# Side-chain swaps in a nanobody against Mini-ribonuclease 3

The target is Mini-ribonuclease 3 from Clostridia.

Target sequence: MQKEEPVFAHLSKEEVDLLSPLVWAYIGDVVYELWVRLNVVSSQQSQVGKLHQESVKHVRAQAQASLLTDLEVFLTEEEKEIVRRGRNARPGSIPKNASVMTYRYSTAFESLIGYLFLTEQYYRLNEILDLADKILFAKS

Starting nanobody, numbered sequentially along the chain: QVQLQESGGGLVQPGGSLRLSCAASGSIKIIISMGWYRQPPGKQREWVATINMLGIPTYADSVKGRFAISRDNAKNTVYLQMNDLKPEDTAVYYCNALKFFLRSWGQGTQVTVSS

Backbone model:
């Protein structure tokens, strides 16, 4: 007799570790974008067009690469390994507006975010994002 | 992270009222929702009410029409106005906040409805 499976079944850490770092980055892109957009929505006097423009700026590979550089001192050894694997992953294409190194660092950042999300490390995910917010605020 | 401090619990007669408060502090950016859960004696924690970042409240059926949740965004404080209290409302009331994908909980405040 076949049981119905949940649509969003949890992945074990072992199952997440078997995924490509590019899959981690694929998920991390969306998770980070959600965080950016929630930041924009929580501010006053937003318009649909303005919200969209603000979100695109925060997703840019340069911002993510710079952010990862500042975050590295706060990472655990496991997180540094996740970053290294994301940095070394070979994508099918590189965005036209990014250097190879900027794109690799951007992908490493997204891999970290995606890995923390997929392994349900939400406390740590929030710590990293709170640090990111402080770093971004300090540079504005 | 988010720290939550409840207040306003106490002993009240059936039919009475109490107003609970929950102040959020710490890393309070992007709190998607805040709400109240309660744990009656010998039972599991159950949901009571939630207010989302747009200020829209939702309620458990058992408290609809008697309880009202509200939020003061300037103070990052959520209130639970509890009216027409019944002995069944006796519980430890816990504030929670959903920040991104993480729920944070307060230590709880006791509400006792007894004659």
């Amino acid at each position: 007799m076949q049981k119905e499976e949940p649509v969003f079944a949890h992945l074990s850490k072992e199952e997440v570790d078997l995924l490509s770092p590019l899959v981690w980055a694929y998920i991390g892109d969306v998770v980070y974008e959600l965080w950016v957009r929630l930041n924009v929505v929580s501010s006053q006097q937003s318009q649909v067009g303005k919200l969209h423009q603000e979100s695109v700026k925060h997703v840019r590979a340069q911002a993510q690469a710079s952010l990862l550089t500042d975050l590295e001192v706060f990472l655990t050894e496991e997180e540094k390994e996740i970053v290294r694997r994301g940095r070394n992953a070979r994508p099918g294409s590189i965005p036209k507006n990014a250097s190879v190194m900027t794109y690799r660092y951007s992908t490493a950042f997204e891999s970290l975010i995606g890995y923390l999300f997929l392994t349900e490390q939400y406390y740590r995910l929030n710590e990293i994002l709170d640090l990111a917010d402080k770093i971004l605020f300090a540079k504005s | 992270q988010v720290q939550l401090q409840e207040s306003g619990g106490g002993l009240v007669q059936p039919g009475g009222s109490l107003r609970l408060s929950c102040a959020a502090s710490g890393s309070i950016k992007i709190i998607i929702s805040m709400g109240w859960y309660r744990q009656p004696p010998g039972k599991q924690r159950e949901w009571v009410a939630t207010i989302n970042m747009l200020g829209i409240p939702t309620y458990a059926d058992s408290v609809k029409g008697r309880f009202a949740i509200s939020r003061d965004n300037a103070k990052n404080t959520v209130y639970l106005q509890m009216n027409d209290l019944k002995p069944e409302d006796t519980a430890v009331y816990y504030c929670n906040a959903l920040k991104f994908f993480l729920r944070s909980w307060g230590q709880g405040t006791q509400v006792t409805v007894s004659s």

All structures and binding outcomes here are computed predictions, and none has been tested by experiment.

## 1. I30D and L102V

In the starting nanobody, Ile30 in CDR1 rests against the target's Trp35, Leu38 and Asn39, while Leu102 in CDR3 lies on target Tyr123. The first candidate carries I30D and L102V.

Predicted binding is reduced, and the starting design remains the current lead. The candidate has no reliable placement on the target. A carboxylate beside tryptophan and leucine would probably shed water without compensation, although the shorter Val102 may also contribute.

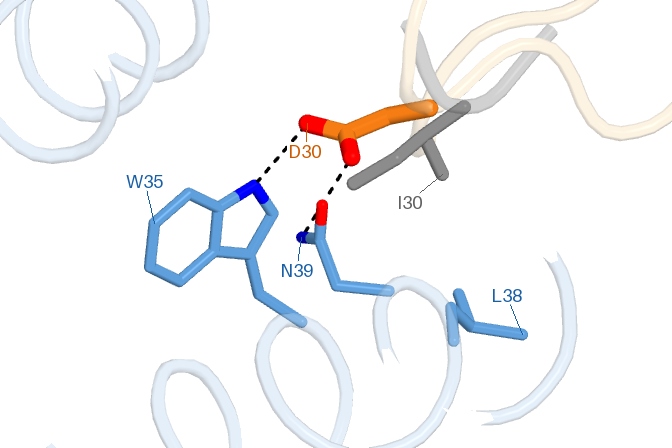
Close-up of I30D with target Trp35, Leu38 and Asn39; in all close-ups the old side chain is gray, the new one orange and the target's residues blue. Here and below, any dashes link polar atoms that lie close in one sampled model; the discussion ignores those that don't recur across predictions.

## 2. S27T, I30V, K99V and F100W

S27T replaces a hydrogen-bond partner of target Asp130, and I30V shortens the residue beside Trp35. In CDR3, K99V removes a lysine that forms a salt bridge with Asp130 and both touches Asn126 and makes a backbone hydrogen bond with it. F100W enlarges a ring that contacts the target's Val31, Leu34, Trp35, Leu38, Leu125 and Leu129.

The candidate is far inferior by the score, and its binding mode is unresolved. Valine cannot pair with Asp130, and tryptophan may be too large for the hydrophobic pocket, but these effects cannot be separated.

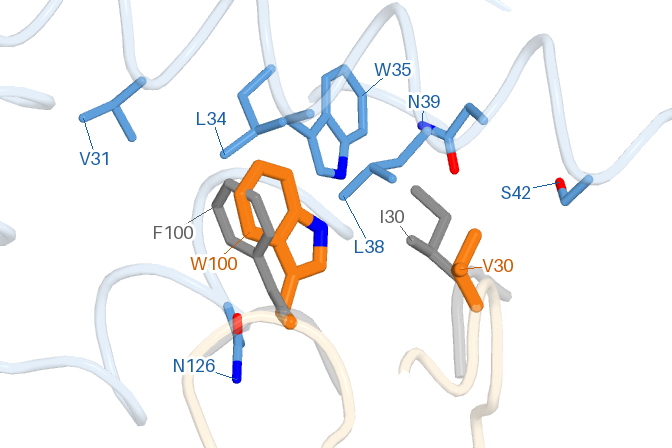
F100W and I30V, shown with target residues including Val31, Leu34, Trp35, Leu38 and Asn39.

## 3. I30V and S33N

Both swaps fall in CDR1. I30V trims a carbon from the side chain facing target Trp35, Leu38 and Asn39, and S33N changes a serine with no stable contact to the target.

Predicted binding is improved, so this candidate becomes the current lead. Val30 keeps the same partners, and Asn33 makes no lasting contact. Valine evidently suffices for this largely nonpolar surface, but the contacts do not explain the gain or assign it to either swap.

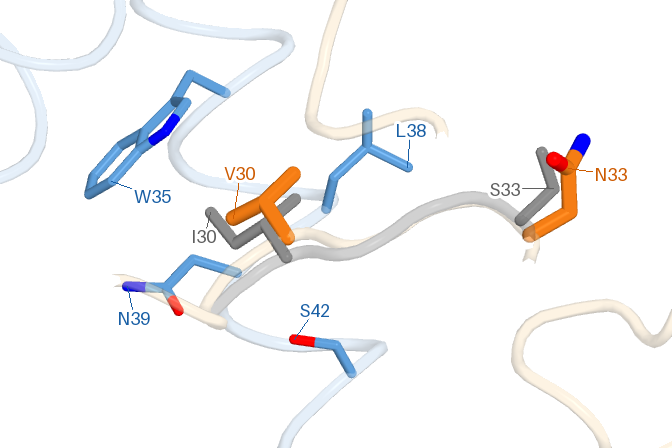
I30V and S33N, with target Trp35, Leu38, Asn39 and Ser42.

## 4. K29H and F100V

The binder's Lys29, in CDR1, lies against target Asp133 and forms a salt bridge with it, while Phe100 occupies the hydrophobic pocket. This candidate introduces K29H and F100V.

The result is a large reduction in predicted binding, with no dependable model of the complex. Histidine is shorter than lysine and mostly neutral, and valine fills much less space than phenylalanine. The pair probably weakens both an ion pair and the central packing.

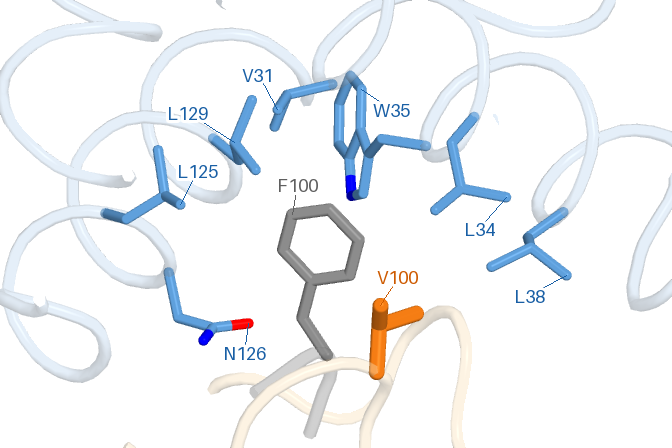
F100V among target Val31, Leu34, Trp35, Leu38, Leu125, Asn126 and Leu129.

## 5. I32V, F100T, F101W and L102M

I32V shortens a CDR1 residue that touches target Leu38 in the current lead. F100T replaces the pocket ring, F101W enlarges the ring against target Leu34, Phe117 and Tyr122, and L102M changes the leucine now resting on both Tyr122 and Tyr123.

By the score, this candidate is far inferior, and no trustworthy pose emerges. Small, polar threonine seems a poor match for a leucine-rich pocket, though altering three consecutive CDR3 residues could disturb the whole loop.

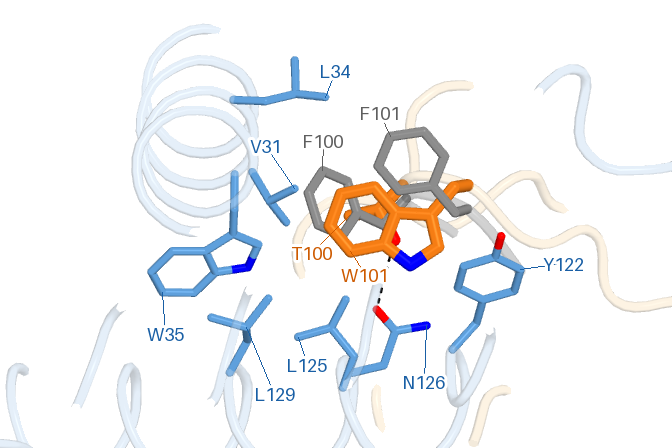
F101W and F100T, with target residues including Leu34, Trp35, Tyr122, Leu125 and Leu129.

## 6. T50D and L54V

Neither Thr50 nor Leu54, both in the binder's CDR2, holds a persistent contact with the target. T50D adds a negative charge, and L54V shortens a hydrophobic side chain.

Predicted binding is improved, and both swaps pass into the current lead. Neither new residue engages the target steadily in this model, and binder Ser27 loses its hydrogen bond to target Asp130. The contacts therefore leave the gain unexplained; an effect on loop shape or overall charge is possible.

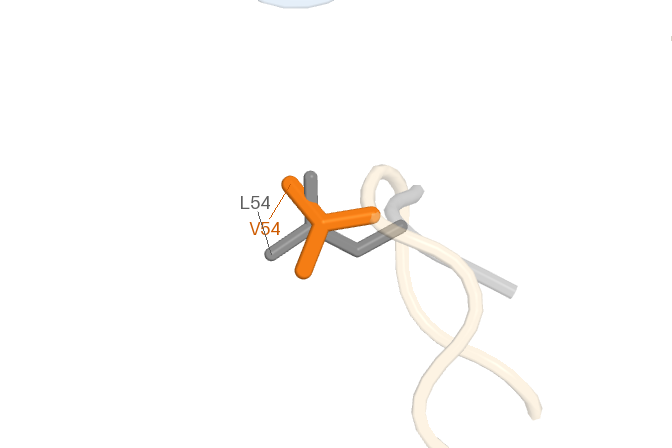
Close-up of L54V, with no target residue near enough to be drawn.

## 7. K29H and L102K

K29H replaces the binder's salt-bridge partner for target Asp133. L102K puts a charged side chain where leucine covers target Tyr122 and Tyr123.

Predicted binding is sharply reduced, and the nanobody's position becomes uncertain. Phe100 is intact here, so that residue alone appears insufficient to hold the complex. A weakened ion pair, poorer nonpolar cover of the tyrosines, or both could be responsible.

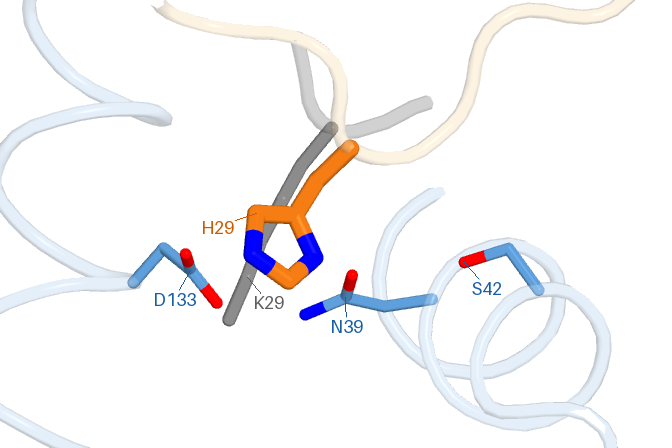
K29H, shown with target Asn39, Ser42 and Asp133.

## 8. L98Y and F100G

L98Y places an aromatic ring at a CDR3 position without regular target contact. F100G deletes the side chain that reaches into the target's hydrophobic pocket.

This pair is far inferior by the score and yields no credible docking arrangement. Glycine would leave the pocket empty and make the loop more flexible, which is the likeliest explanation. The separate effect of Tyr98 is unknown.

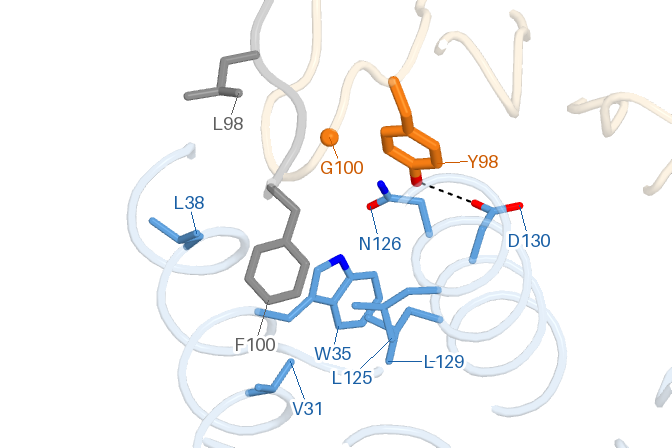
F100G and L98Y, with target residues including Val31, Trp35, Leu38, Leu125 and Leu129.

## 9. V30I and F100L

V30I restores the original binder residue beside target Trp35, Leu38 and Asn39. F100L exchanges the pocket ring for a branched aliphatic side chain.

A steep reduction in predicted binding follows, and the complex cannot be modelled with confidence. Because the starting design docks with Ile30, suspicion falls mainly on Leu100. Leucine is hydrophobic but may lack the volume and flat face this pocket favors.

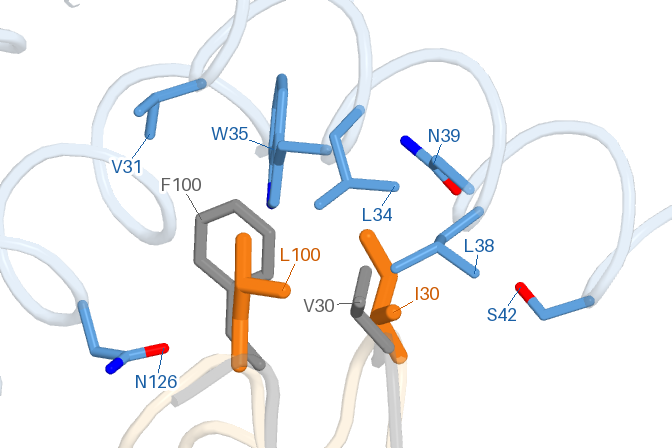
F100L and V30I, with target residues including Val31, Leu34, Trp35, Leu38 and Asn39.

## 10. K29H, I32L, F100L and F101H

In CDR1, K29H changes the partner of target Asp133, and I32L moves the branch point of the side chain on Leu38. In CDR3, F100L alters the pocket residue, and F101H puts a smaller, polar ring against target Leu34, Phe117 and Tyr122.

The candidate is much inferior by the score, with no settled orientation on the target. Losing both phenylalanines along with the lysine plausibly removes too much of the interface, but no single swap can be blamed.

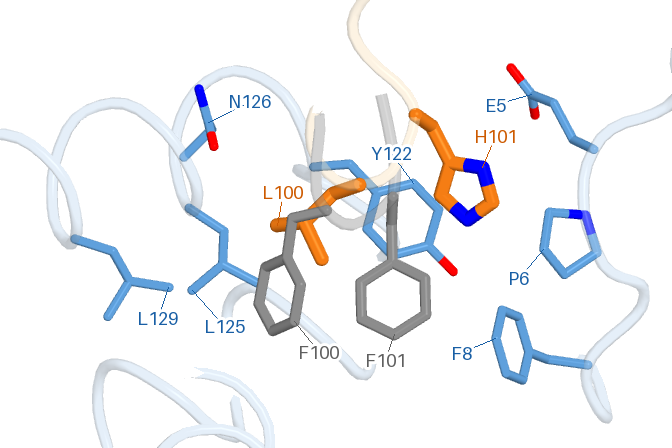
F100L and F101H, with target residues including Phe8, Tyr122, Leu125 and Leu129.

## 11. F100L and R103K

F100L, in the target's hydrophobic pocket, is paired here with R103K. The binder's Arg103 sits in CDR3 and has no consistent target contact in the current lead.

Predicted binding is again greatly reduced, and the pose is undetermined. R103K preserves the positive charge and is the milder change, so this result strengthens the inference that leucine cannot stand in for Phe100.

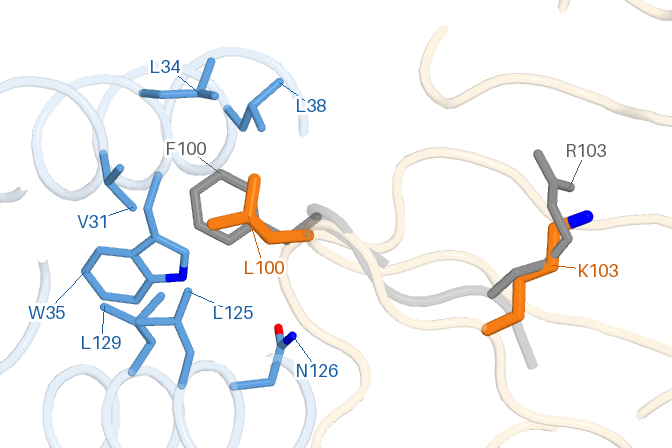
F100L and R103K, with target residues including Val31, Leu34, Trp35, Leu38 and Leu125.

## 12. I32V, D50G, Y59R and F101L

I32V shortens the binder's contact with target Leu38, and F101L replaces the ring against Leu34, Phe117 and Tyr122. D50G and Y59R alter CDR2 residues that lack stable target contacts.

The candidate is inferior by the score, and the current lead stands. Leu101 still meets Phe117 and Tyr122 but loses Leu34, while Val32 only grazes Leu38. Gly50 and Arg59 gain no steady partners. Thinner hydrophobic packing may account for the decline, although the CDR2 swaps also make the binder more positive.

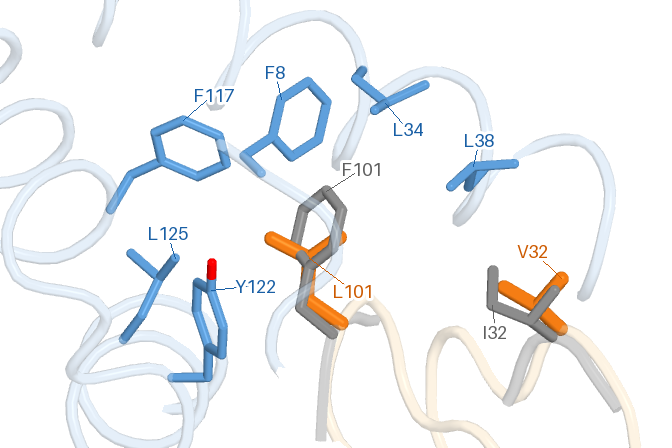
F101L and I32V, with target Phe8, Leu34, Leu38, Phe117, Tyr122 and Leu125.

## 13. I32S and L102I

I32S puts a small polar residue in place of the isoleucine on target Leu38. L102I substitutes an isomer for the leucine on target Tyr122 and Tyr123.

Predicted binding is strongly reduced, although a pose is retained. Ile102 keeps both tyrosines and also reaches target Glu5, and binder Ser27 regains its hydrogen bond to Asp130. Ser32, however, loses hold of Leu38. That missing nonpolar contact is the probable cause, and the added contacts do not appear to offset it.

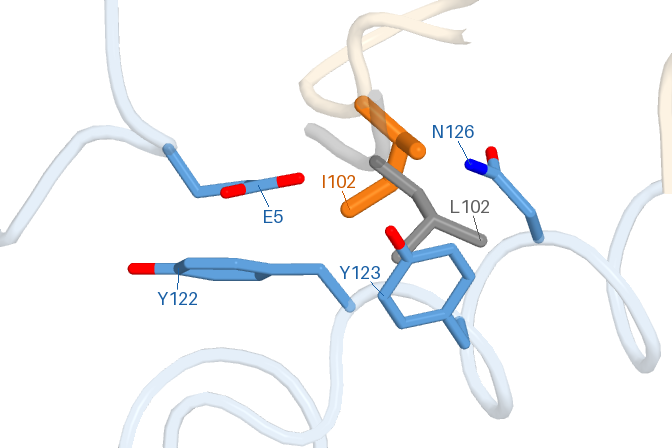
L102I, with target Glu5, Tyr122, Tyr123 and Asn126.

## 14. S27H and K99H

The binder's Ser27 only brushes target Asp130 in the current lead, whereas Lys99 forms a salt bridge with it and also engages Asn126. S27H and K99H put histidine at both positions.

The outcome is far inferior by the score, with no convincing placement of the nanobody. A largely uncharged histidine probably cannot replace the lysine's pairing with Asp130. Crowding from the ring at position 27 is also possible.

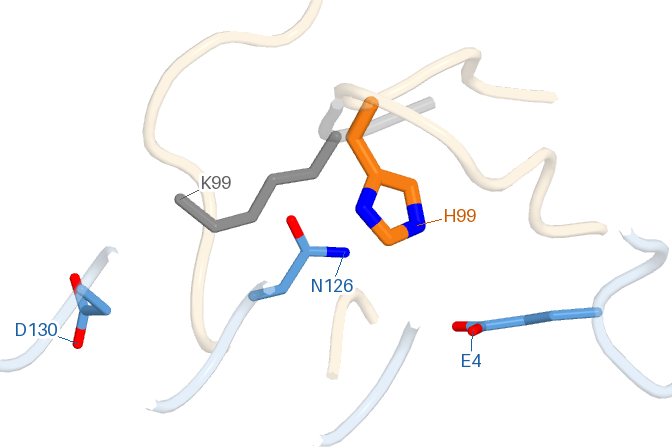
K99H, with target Glu4, Asn126 and Asp130.

## 15. S27E, I32V, N52D and V54L

S27E lengthens and charges the residue that skims target Asp130, and I32V shortens the one on Leu38. N52D and the reversion V54L change CDR2 positions with no sustained target contact.

Predicted binding is improved, and the candidate becomes the current lead with all four swaps. Glu27 forms a salt bridge with target Lys134 and lies against Asp130, despite their like charges. Val32 maintains contact with Leu38, while Asp52 and Leu54 have no steady partners. The new ion pair plausibly outweighs the nearby repulsion, but its contribution is not isolated.

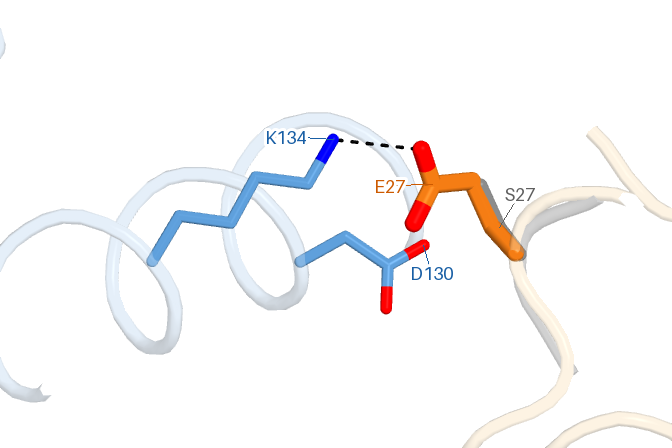
S27E, with target Asp130 and Lys134.

## 16. K29R and V30G

K29R keeps a positive charge opposite target Asp133 but changes its shape. V30G removes the binder side chain that rests on Trp35, Leu38 and Asn39.

Predicted binding is heavily reduced, and no well-supported pose remains. Arginine can in principle pair with aspartate, so lost packing and a looser CDR1 at Gly30 seem the likelier cause. Arg29 is not cleared, however.

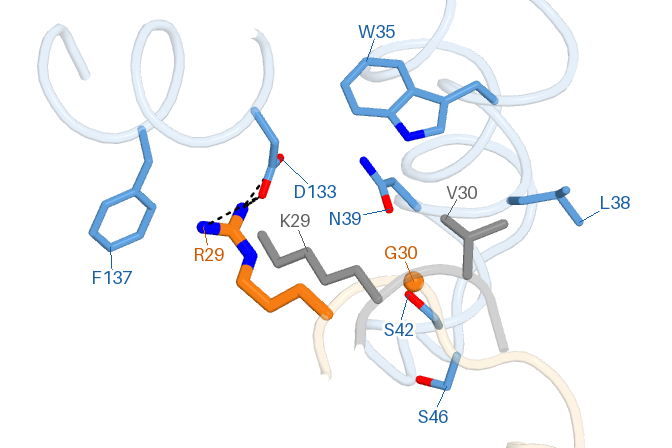
V30G and K29R, with target residues including Trp35, Leu38, Asn39 and Asp133.

## 17. E27Y, K99D, F100Y and L102D

E27Y removes the partner of target Lys134, and K99D reverses the charge facing Asp130. F100Y adds a hydroxyl to the pocket ring, and L102D replaces the leucine on target Tyr122 and Tyr123 with an acid.

By the score the candidate is far inferior, and its own pose is unreliable. Asp99 would be expected to repel Asp130, while Tyr100 and Asp102 bring polar groups to nonpolar contacts. Any of these, or the lost Lys134 bridge, could contribute.

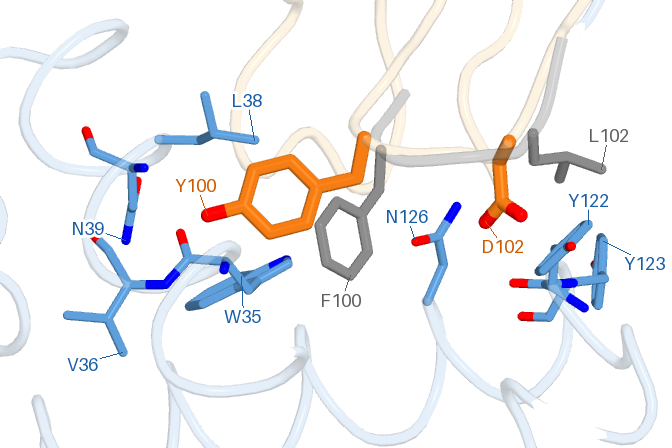
F100Y and L102D, with the variant laid onto the earlier design's pose near target residues including Trp35, Leu38, Tyr122 and Tyr123.

## 18. I31L and F100I

I31L changes a CDR1 residue that has no enduring contact with the target. F100I places a β-branched side chain in the hydrophobic pocket.

Predicted binding is reduced by a wide margin, leaving the docking geometry undefined and the current lead in place. Isoleucine probably fails to fill the space that the phenyl ring occupies, although an effect of Leu31 on CDR1 cannot be excluded.

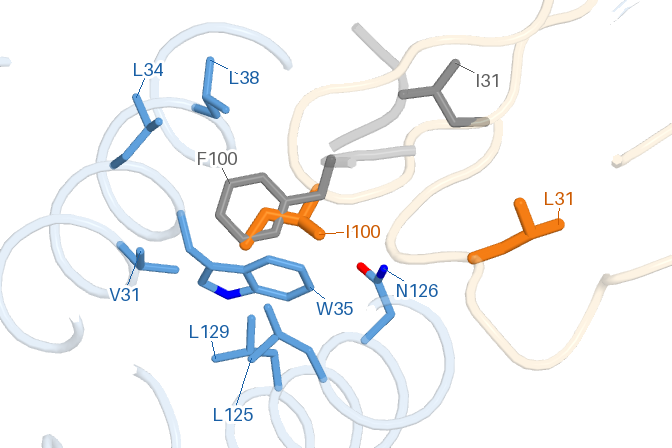
F100I and I31L, with target residues including Val31, Leu34, Trp35, Leu38 and Leu129.

## Final design and target preferences

Candidate 15 is the best overall and is far superior to the start by the score. It carries S27E, I30V, I32V, S33N, T50D and N52D.

Final sequence: QVQLQESGGGLVQPGGSLRLSCAASGEIKVIVNMGWYRQPPGKQREWVADIDMLGIPTYADSVKGRFAISRDNAKNTVYLQMNDLKPEDTAVYYCNALKFFLRSWGQGTQVTVSS

Its interface is predicted with moderate confidence. In this model the binder also engages the target's N-terminal loop. Asp50 forms a salt bridge with target Lys3, framework Trp47 lies against that lysine, and Tyr37 hydrogen-bonds to its backbone. Binder Arg103 pairs with target Glu5. Elsewhere, binder Gln1 touches Tyr123 and hydrogen-bonds to its backbone, and Met53 rests on Val41 and Ser42.

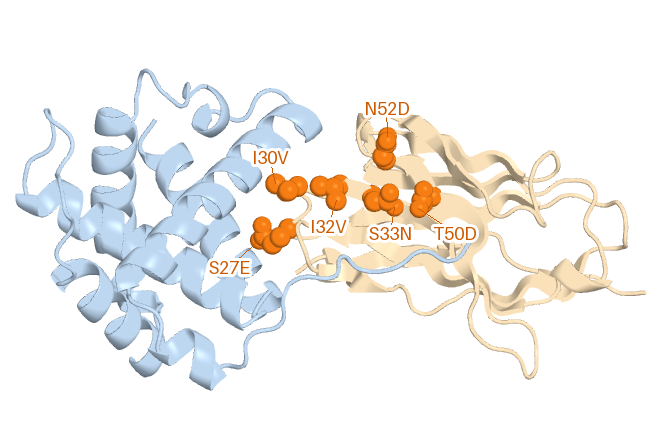
The final complex, with the target pale blue, the binder pale orange and side chains that differ from the start as orange spheres.

The predictions favor a hydrophobic center built on binder Phe100, in the pocket formed by target Val31, Leu34, Trp35, Leu38, Leu125 and Leu129. Every candidate that replaces it, whether with a smaller, larger or more polar residue, is far inferior by the score, though each also carries other swaps. Beside it, the models prefer Phe101 against target Leu34, Phe117 and Tyr122, and leucine at 102 on Tyr122 and Tyr123. Positions 30 and 32 suit compact nonpolar side chains such as valine near target Leu38.

Around this center, the predictions favor complementary charges: binder Lys29 with target Asp133, Lys99 with Asp130 and Glu27 with Lys134, with more tentative support for Asp50 with Lys3 and Arg103 with Glu5. They argue against replacing Phe100, neutralizing or reversing the charge of either lysine, and putting glycine, serine or charged residues at the hydrophobic contacts.